Shaping a nanobody interface against a Flavobacterium G domain protein

The target is a G domain-containing protein from Flavobacterium, and the sequence used here may be a single domain of it. The site of interest combines two helical stretches with neighboring loops.

Target sequence: MRLAILIIGVQNSGKTSTIKKLINQYGDGVGKIMRSSWRNIYMDLRFKSLRLTAYCIPASPTEKNLDLVDRFIDWDNLPQTIILAEQLNGNKYANTISFLTSNGYHIISYNLSNSIGTGIWDRFDSVSERIKLNGRADEILDDIKKYINSNGVI

The binder is a nanobody (VHH) of 120 residues, with this starting sequence: QVQLQESGGGLVQAGGSLRLSCAASGSIGRFKLMGWYRQAPGKQRELVAHSLGKNGTLYADSVKGRFTISRDNAKNTVYLQMNSLKPEDTAVYYCNARQRISEDGTLSYWGQGTQVTVSS

Computed backbone of the complex, before any changes:
Amino acid sequence: MRLAILIIGVQNSGKTSTIKKLINQYGDGVGKIMRSSWRNIYMDLRFKSLRLTAYCIPASPTEKNLDLVDRFIDWDNLPQTIILAEQLNGNKYANTISFLTSNGYHIISYNLSNSIGTGIWDRFDSVSERIKLNGRADEILDDIKKYINSNGVI
Amino acid sequence: QVQLQESGGGLVQAGGSLRLSCAASGSIGRFKLMGWYRQAPGKQRELVAHSLGKNGTLYADSVKGRFTISRDNAKNTVYLQMNSLKPEDTAVYYCNARQRISEDGTLSYWGQGTQVTVSS
Repeated sequence: MRLAILIIGVQNSGKTSTIKKLINQYGDGVGKIMRSSWRNIYMDLRFKSLRLTAYCIPASPTEKNLDLVDRFIDWDNLPQTIILAEQLNGNKYANTISFLTSNGYHIISYNLSNSIGTGIWDRFDSVSERIKLNGRADEILDDIKKYINSNGVI
Repeated sequence: QVQLQESGGGLVQAGGSLRLSCAASGSIGRFKLMGWYRQAPGKQRELVAHSLGKNGTLYADSVKGRFTISRDNAKNTVYLQMNSLKPEDTAVYYCNARQRISEDGTLSYWGQGTQVTVSS
């Protein structure tokens, strides 16, 4: 079963920061600029034998004006797991969803609110950034673990 | 230069079937991503289906279960089998092929279009 982790929000809402936090907290880390690449996500950092390898696309298809399918034109096989960002009302959003569903991806999605609030998916400021990003990474990892347990070892 | 040649359009009764073909020619070799778009009068051109060969397909929700895209890679040709046709499927259908030219760029090629008319 293919898996897609989808971070949805308006431009500059923290989509890339959320993906970076996941990789920095539970993966092999990422520098200041994150390009699309394969990343390991570890279920327990103390015992790195259990991991999920995913293709991470931090720039949304809408923001890049590049359909998701276009990234895979020269690929021999589609990724088993994709982690990506998208804009809900973006001109590529429907194509992105249709590509994932048509190719058998189970989608776990997270909606970034543009509202100020106390929720971890609400807009953050400089005071709340660390706490909210930590909470987001924890929730995503927990959902990945639940998915793996429900669908067997990947 | 790449050229796309569509065929198979025409007039059909509702509930009927048509099969569209699109052959790509030129010196560019095999296109990995080929597909179909359509444009009805007064509407924007919309995606109908893409084929990325063995690596997947994409269908618009409005055609899922009724249309099937397929490819003959040896002939660099893509087909669209259109079953259970409805009057709202009436449009000019355009073949599209895409070629990756850089990390963030693709080049699109378009056919001239073929008319599909579904009468009630």

Numbering is sequential along each chain and follows no antibody scheme. On the target, one helical stretch carries Val69, Asp70, Arg71 and Phe72, and the other runs from Asn95 to Asn103. The loops supply Arg35, Leu66, Asp67 and the segment from Ile73 to Leu78. Every structure and every effect on binding here is a prediction model's judgment, computed rather than measured. Each variant is compared with the parent, meaning the best design so far, and replacements are always in the nanobody.

We begin with Leu52 to Lys in CDR2 and Arg100 to Ser in CDR3. The starting design has no reliable placement on the target, so neither old residue has contacts to describe. The pair is predicted to be deleterious and is dropped. The variant cannot be placed either, which leaves no structural explanation.

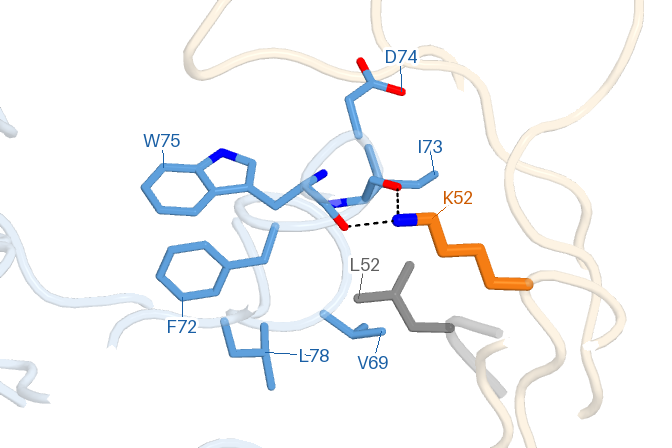
Leu52 to Lys, with the old side chain in gray, the new one in orange, and target residues including Val69, Phe72 and Ile73 in blue. Each close-up shows one of several predicted models, with close polar atoms joined by dashes; the text goes by what most predictions agree on, which may be fewer bonds.

The second variant changes Thr57 to Asn in CDR2 and Arg100 to Lys, again with no old contacts to go on. It is predicted to be neutral, so the parent stays. A pose does emerge, however: Lys100 hydrogen bonds to the backbone of target Arg71 and lies against Arg71 and Ile73, while Asn57 grazes target Ser102 and Asn103. Plausible contacts alone do not guarantee a predicted gain.

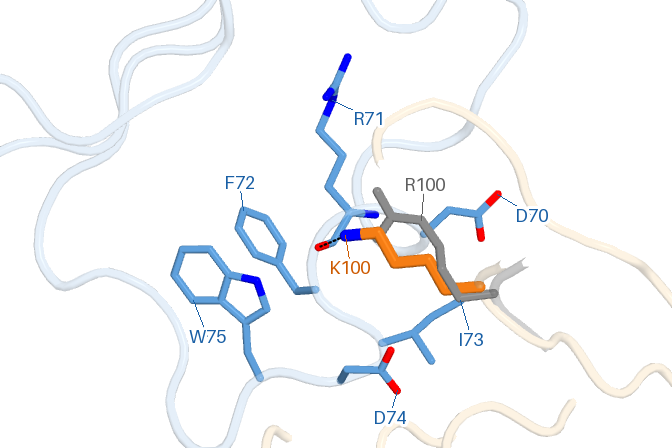
Arg100 to Lys, with target Asp70, Arg71 and Ile73.

Next, Leu58 to Thr in CDR2 and Arg98 to Met in CDR3 are made in the same unplaced parent. The predicted effect is negative, and neither is kept. With no dependable pose before or after, contacts cannot tell us why.

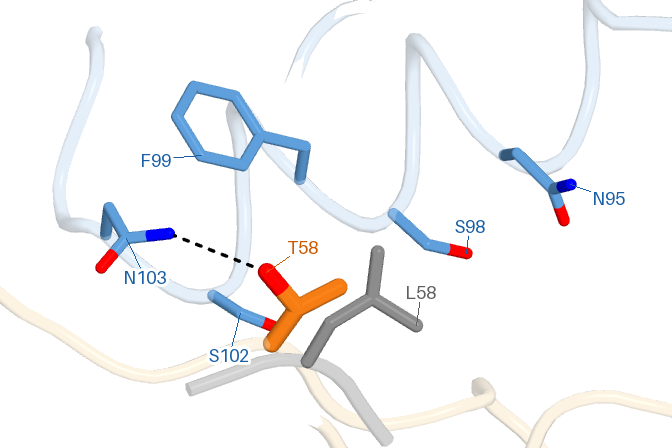
Leu58 to Thr, with target Ser98, Phe99 and Ser102.

Still working from the starting design, the next variant combines Leu58 to Ala with Arg100 to Lys. This is predicted to strengthen binding greatly, and the variant becomes the parent. Ala58 rests on target Phe99, while Lys100 hydrogen bonds to the backbone of target Arg71 and leans on Ile73. A small side chain at 58 may let the nanobody settle close to the helix. Lys100 gave no net gain when paired with Asn57, which hints that the alanine matters, but neither replacement is tested alone.

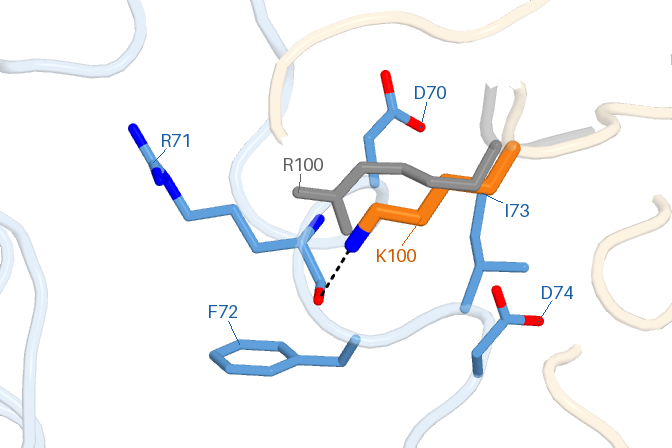
Arg100 to Lys, with the target segment from Asp70 to Asp74.

Now consider Arg98 to Asn and Thr106 to Asn, both in CDR3. In the parent, Arg98 forms salt bridges with target Asp67 and Asp70, and both old residues sit against Asp70. The combination is computed to be strongly unfavorable and is discarded. The nanobody no longer has a settled pose. Asparagine is short and uncharged, so losing the arginine's pairing with two carboxylates is a likely cause.

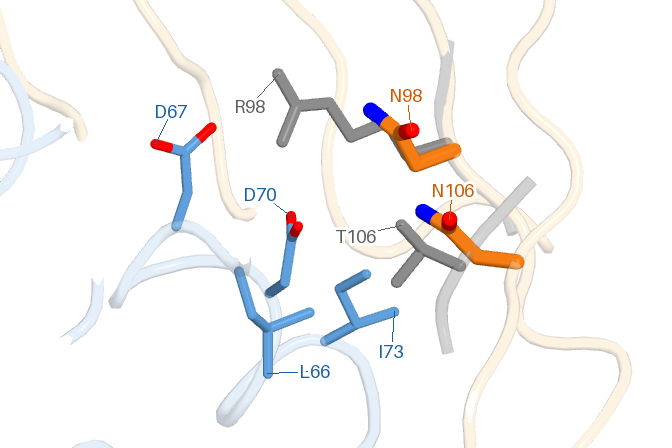
Arg98 to Asn and Thr106 to Asn, laid onto the parent's pose, with target Leu66, Asp67, Asp70 and Ile73.

Another variant pairs Tyr59 to Gln in CDR2 with Arg98 to His. Tyr59 uses its backbone to hydrogen bond with target Ser98 and Ser102, and Arg98 bridges the two target aspartates. Binding is predicted to weaken sharply, so the parent stands. Again no trustworthy pose results. Histidine is shorter than arginine and mostly uncharged at neutral pH, so it probably cannot serve the acidic patch, although the loss of tyrosine may also contribute.

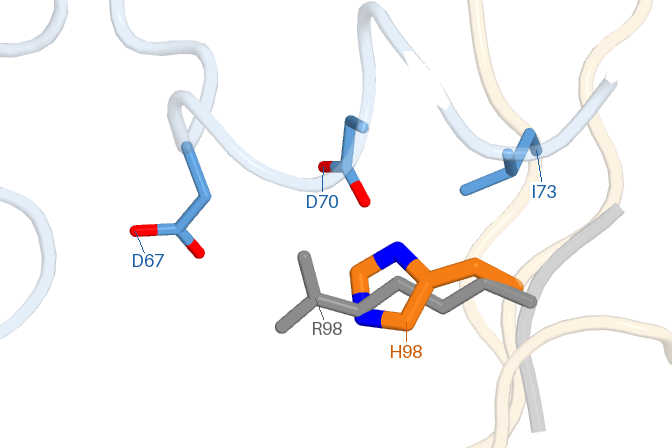
Arg98 to His, with target Asp67, Asp70 and Ile73.

Within CDR2, we turn to Leu52 to Ile and Gly56 to Asp. Leu52 nestles against target Val69 and Ile73, and Gly56 only brushes target Asn103. The predicted effect is strongly negative, and the pair is dropped. The nanobody shifts: Ile52 meets target Phe72, Ile73 and Leu78, and Asp56 forms a salt bridge with target Arg2 and a hydrogen bond to the Leu78 backbone. Meanwhile nanobody Leu47 and Thr57 lose their hold on target Asn95 and Asn103. New contacts along the loop apparently fail to repay those lost on the helix.

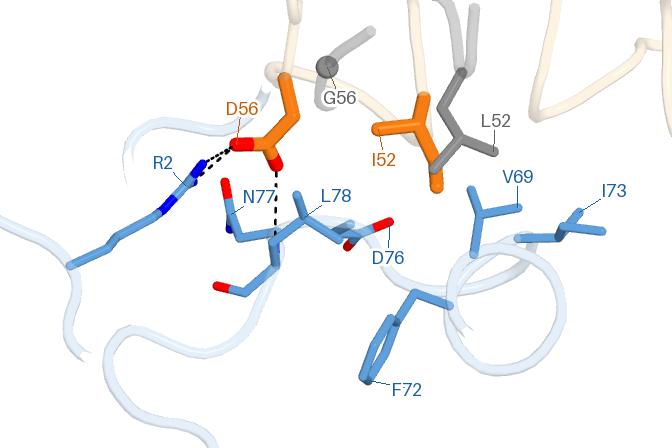
Leu52 to Ile and Gly56 to Asp, with target Arg2, Phe72, Ile73 and Leu78.

Also in CDR2 are Gly53 to Asp and Asn55 to Ile. Gly53 has no lasting target contact, whereas Asn55 hydrogen bonds to the backbone of target Trp75 and Asp76. The pair is predicted to be beneficial, and both replacements are carried forward. Ile55 lies along target Asp76, Asn77 and Leu78, nanobody Leu52 gains contact with target Phe72, and Asp53 finds no regular partner. Nonpolar packing may be worth more here than hydrogen bonds that compete with water, though an indirect effect of Asp53 on loop shape is also possible.

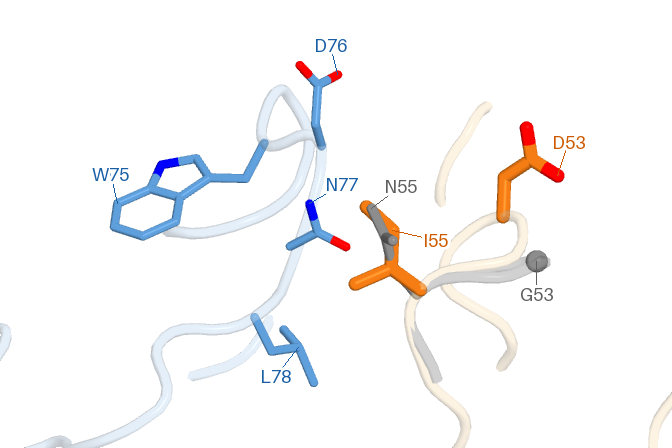
Asn55 to Ile and Gly53 to Asp, with target Trp75 through Leu78.

The next variant carries Tyr59 to Trp and, in CDR3, Gly105 to Pro. The Tyr59 backbone bonds to target Ser98 and Ser102, and Gly105 just reaches target Leu66. These replacements are predicted to be highly deleterious and are not kept. Trp59 retains only the Ser102 bond, and Pro105 makes no stable contact. Also lost are the hydrogen bonds from nanobody Lys64 to target Thr101 and from nanobody Lys100 to target Arg71, along with a salt bridge from nanobody Asp104 to the target's own Lys64. A larger ring and a stiffer CDR3 could each disturb their part of the interface.

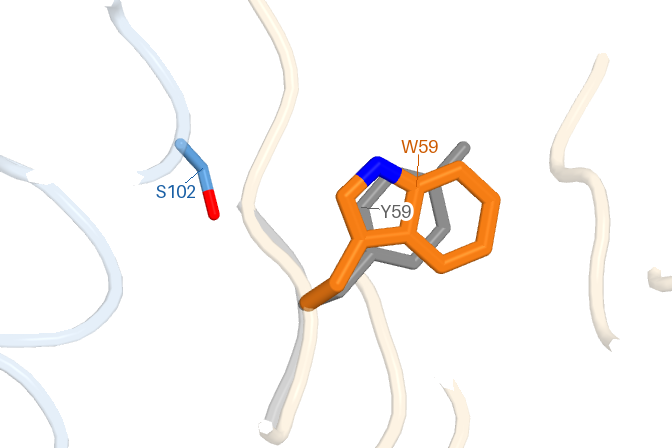
Tyr59 to Trp, with target Ser102.

Leu33 to Arg in CDR1 comes together with Ala58 to Val. Leu33 covers target Val69 and Ile73, while Ala58 lightly touches target Ser98, Phe99 and Ser102. The result is computed to be very unfavorable, leaving the parent in place. The variant has no well-defined position on the target. Arginine would bring a charge onto a hydrophobic patch, and branched valine may crowd the helix; either could be responsible.

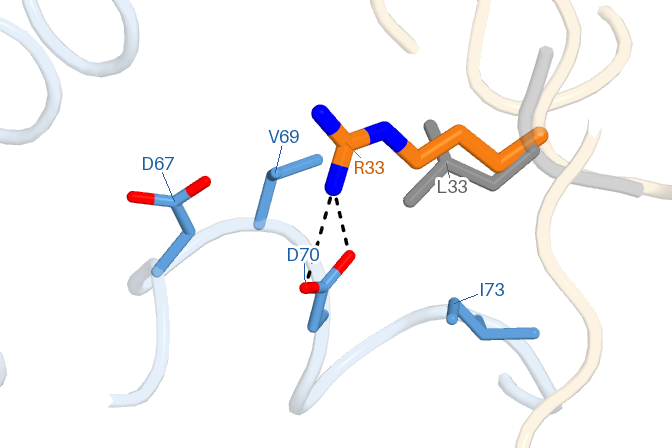
Leu33 to Arg, with target Asp67, Val69, Asp70 and Ile73.

Take next Leu52 to Tyr with Glu103 to Gln in CDR3. Leu52 contacts target Val69, Phe72 and Ile73, whereas Glu103 skims target Tyr55, Leu66 and Arg71. The pair is predicted to weaken binding substantially and is set aside. No reliable pose remains. Tyrosine may be too bulky and polar for the leucine's space, though removing a negative charge near target Arg71 could matter too.

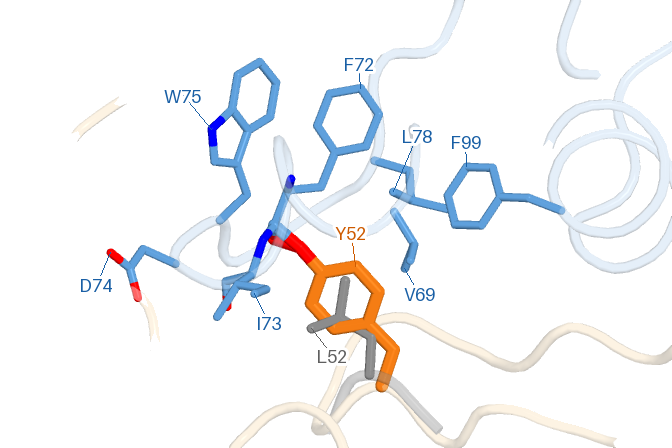
Leu52 to Tyr, with target Val69, Phe72, Ile73 and Phe99.

A further variant makes Leu52 to Phe and Gly56 to Lys. Leu52 has the same hydrophobic partners, and Gly56 lies at the fringe of target Leu78 and Asn103. The predicted effect is large and negative, so the parent is retained. In a shifted pose, Phe52 keeps only target Val69 and Lys56 has no consistent partner. Nanobody Lys32 gains a salt bridge to target Asp74, but existing contacts with target Asn95, Ser102 and Asn103 are lost. The added bulk probably pushes CDR2 out of its seat.

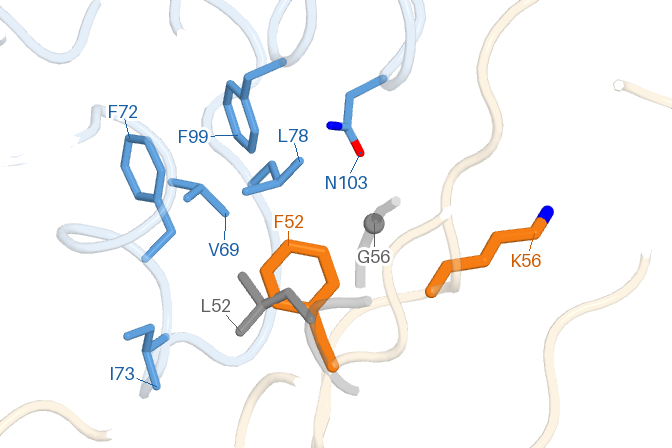
Leu52 to Phe and Gly56 to Lys, with target Val69, Phe72, Ile73, Leu78 and Asn103.

Now come Thr57 to Pro and Thr106 to Val. The Thr57 backbone hydrogen bonds to target Asn103, and Thr106 sits against target Asp70. This pair is computed to be favorable and gives the new parent. Val106 touches target Leu66 as well as Asp70, while Pro57 merely grazes target Ser102. Elsewhere, nanobody Lys32 gains a salt bridge with target Asp74, and nanobody His50 and Lys54 settle onto target Phe99 and Asp76, respectively. Valine trades threonine's hydroxyl for a methyl group, which should suit a leucine neighbor, and proline may steady CDR2. Their shares cannot be separated.

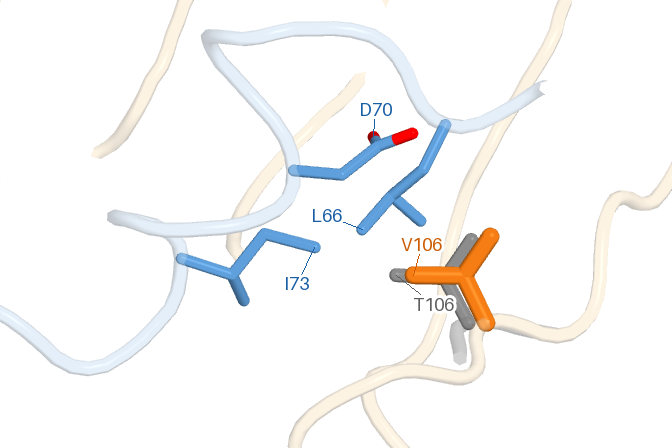
Thr106 to Val, with target Leu66, Asp70 and Ile73.

The following variant has Leu52 to Met and Lys54 to Ile, both in CDR2. Leu52 rests on target Val69, Phe72 and Ile73, and Lys54 forms a salt bridge with target Asp76. The change is predicted to be strongly deleterious and is discarded. Met52 loses Val69, while Ile54 lies against target Trp75, Asp76 and Asn77 with no charge to offer. Some packing is gained elsewhere, but nanobody His50 leaves target Phe99 and nanobody Tyr59 loses its bond to target Ser102. The missing charge pair and a poorer fit at 52 are both plausible causes.

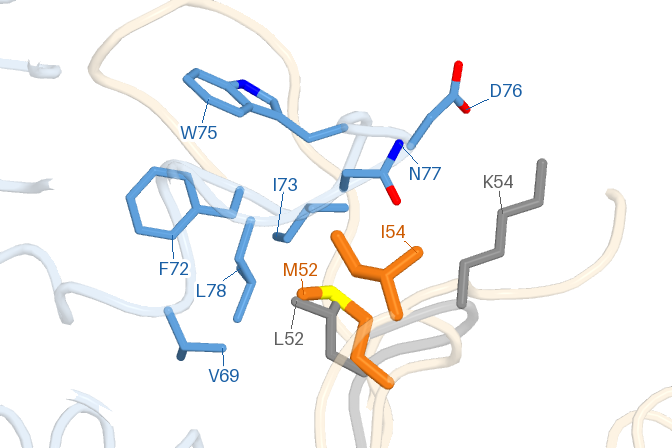
Leu52 to Met and Lys54 to Ile, with target Val69, Phe72, Ile73 and Asp76.

In CDR3, Gly105 to Tyr and Ser108 to Asp replace residues with no persistent target contact in this parent. The pair is predicted to be neutral and is not adopted. Tyr105 only brushes target Leu66 and Asp108 engages nothing, which probably explains the indifference.

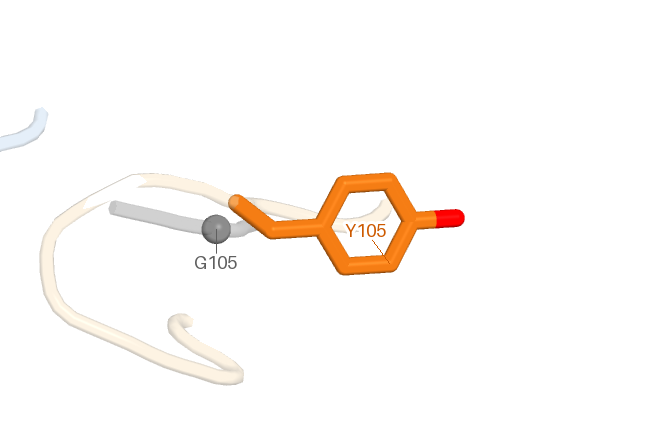
Gly105 to Tyr, with no target residue near enough to be drawn.

Returning to CDR2, we have Lys54 to Gln and Ala58 to Asn. Lys54 pairs with target Asp76, and Ala58 makes glancing contact with target Ser98, Phe99 and Ser102. Binding is predicted to weaken greatly, and the parent stays. Gln54 still touches Asp76 but cannot form the salt bridge. Asn58 hydrogen bonds to target Ser102 and the Phe99 backbone, yet nanobody His50 loses target Val69 and Phe99. The new hydrogen bonds seem a poor exchange for a charge pair and close nonpolar packing.

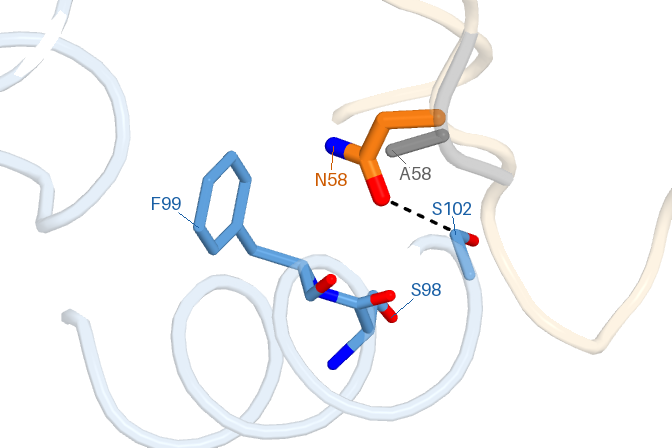
Ala58 to Asn, with target Ser98, Phe99 and Ser102.

Another variant joins Arg30 to Gly in CDR1 with Leu107 to Glu in CDR3. Neither old residue is in regular contact with the target. Predicted binding is essentially unchanged, so the parent is kept. The new residues make no lasting contact either, suggesting that both positions lie outside the working interface.

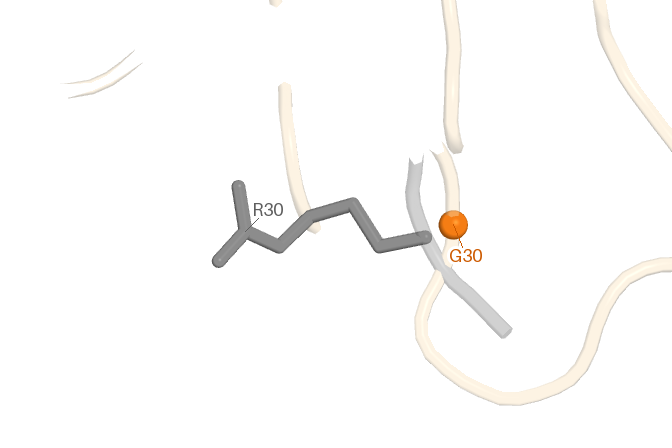
Arg30 to Gly, with no target residue close enough to appear.

The best design overall therefore carries Gly53 to Asp, Asn55 to Ile, Thr57 to Pro, Leu58 to Ala, Arg100 to Lys and Thr106 to Val. Together these are predicted to be strongly beneficial relative to the start, and the interface is modelled with confidence.

Final sequence: QVQLQESGGGLVQAGGSLRLSCAASGSIGRFKLMGWYRQAPGKQRELVAHSLDKIGPAYADSVKGRFTISRDNAKNTVYLQMNSLKPEDTAVYYCNARQKISEDGVLSYWGQGTQVTVSS

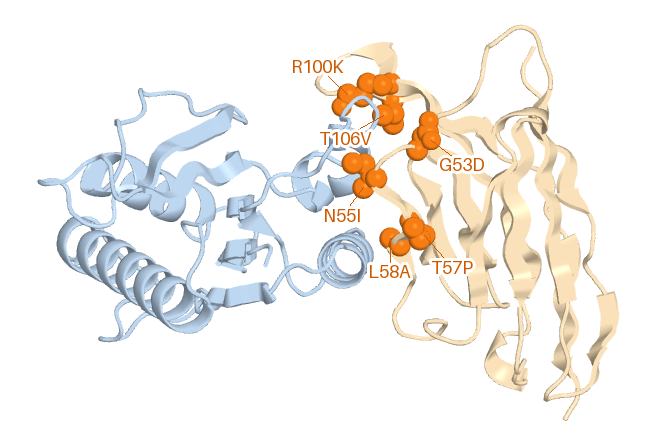
The whole final complex, with the target in pale blue, the nanobody in pale orange and the side chains that differ from the start as orange spheres.

What does this target want from a binder? The predictions favor a hydrophobic center bordered by positive charges. Nanobody Leu33, His50 and Leu52 cover the patch formed by target Val69, Phe72, Ile73 and Phe99. Aliphatic side chains extend that packing, with Ile55 on target Asn77 and Leu78, Val106 on target Leu66 and Asp70, and framework Leu47 on target Asn95. Around the center, nanobody Arg98 pairs with target Asp67 and Asp70, Lys32 with target Asp74, and Lys54 with target Asp76, while Lys100 now bonds to the backbone of target Asp70. Along the other helix, the favored design has a small alanine at 58 and hydrogen bonds from the Tyr59 backbone and framework Lys64 to target Ser102 and Thr101, respectively.

Because replacements always come in pairs, rules for single positions remain inferences. With that caution, the predictions argue against giving up Arg98 or the charge at 54, enlarging Gly56 or Ala58, or exchanging Leu52, even for another hydrophobic residue. With less evidence, they also disfavor a charge at 33, a substitute for Tyr59 and proline at 105. Nanobody positions 30, 107 and 108 appear tolerant, but the replacements tried there offer no predicted gain.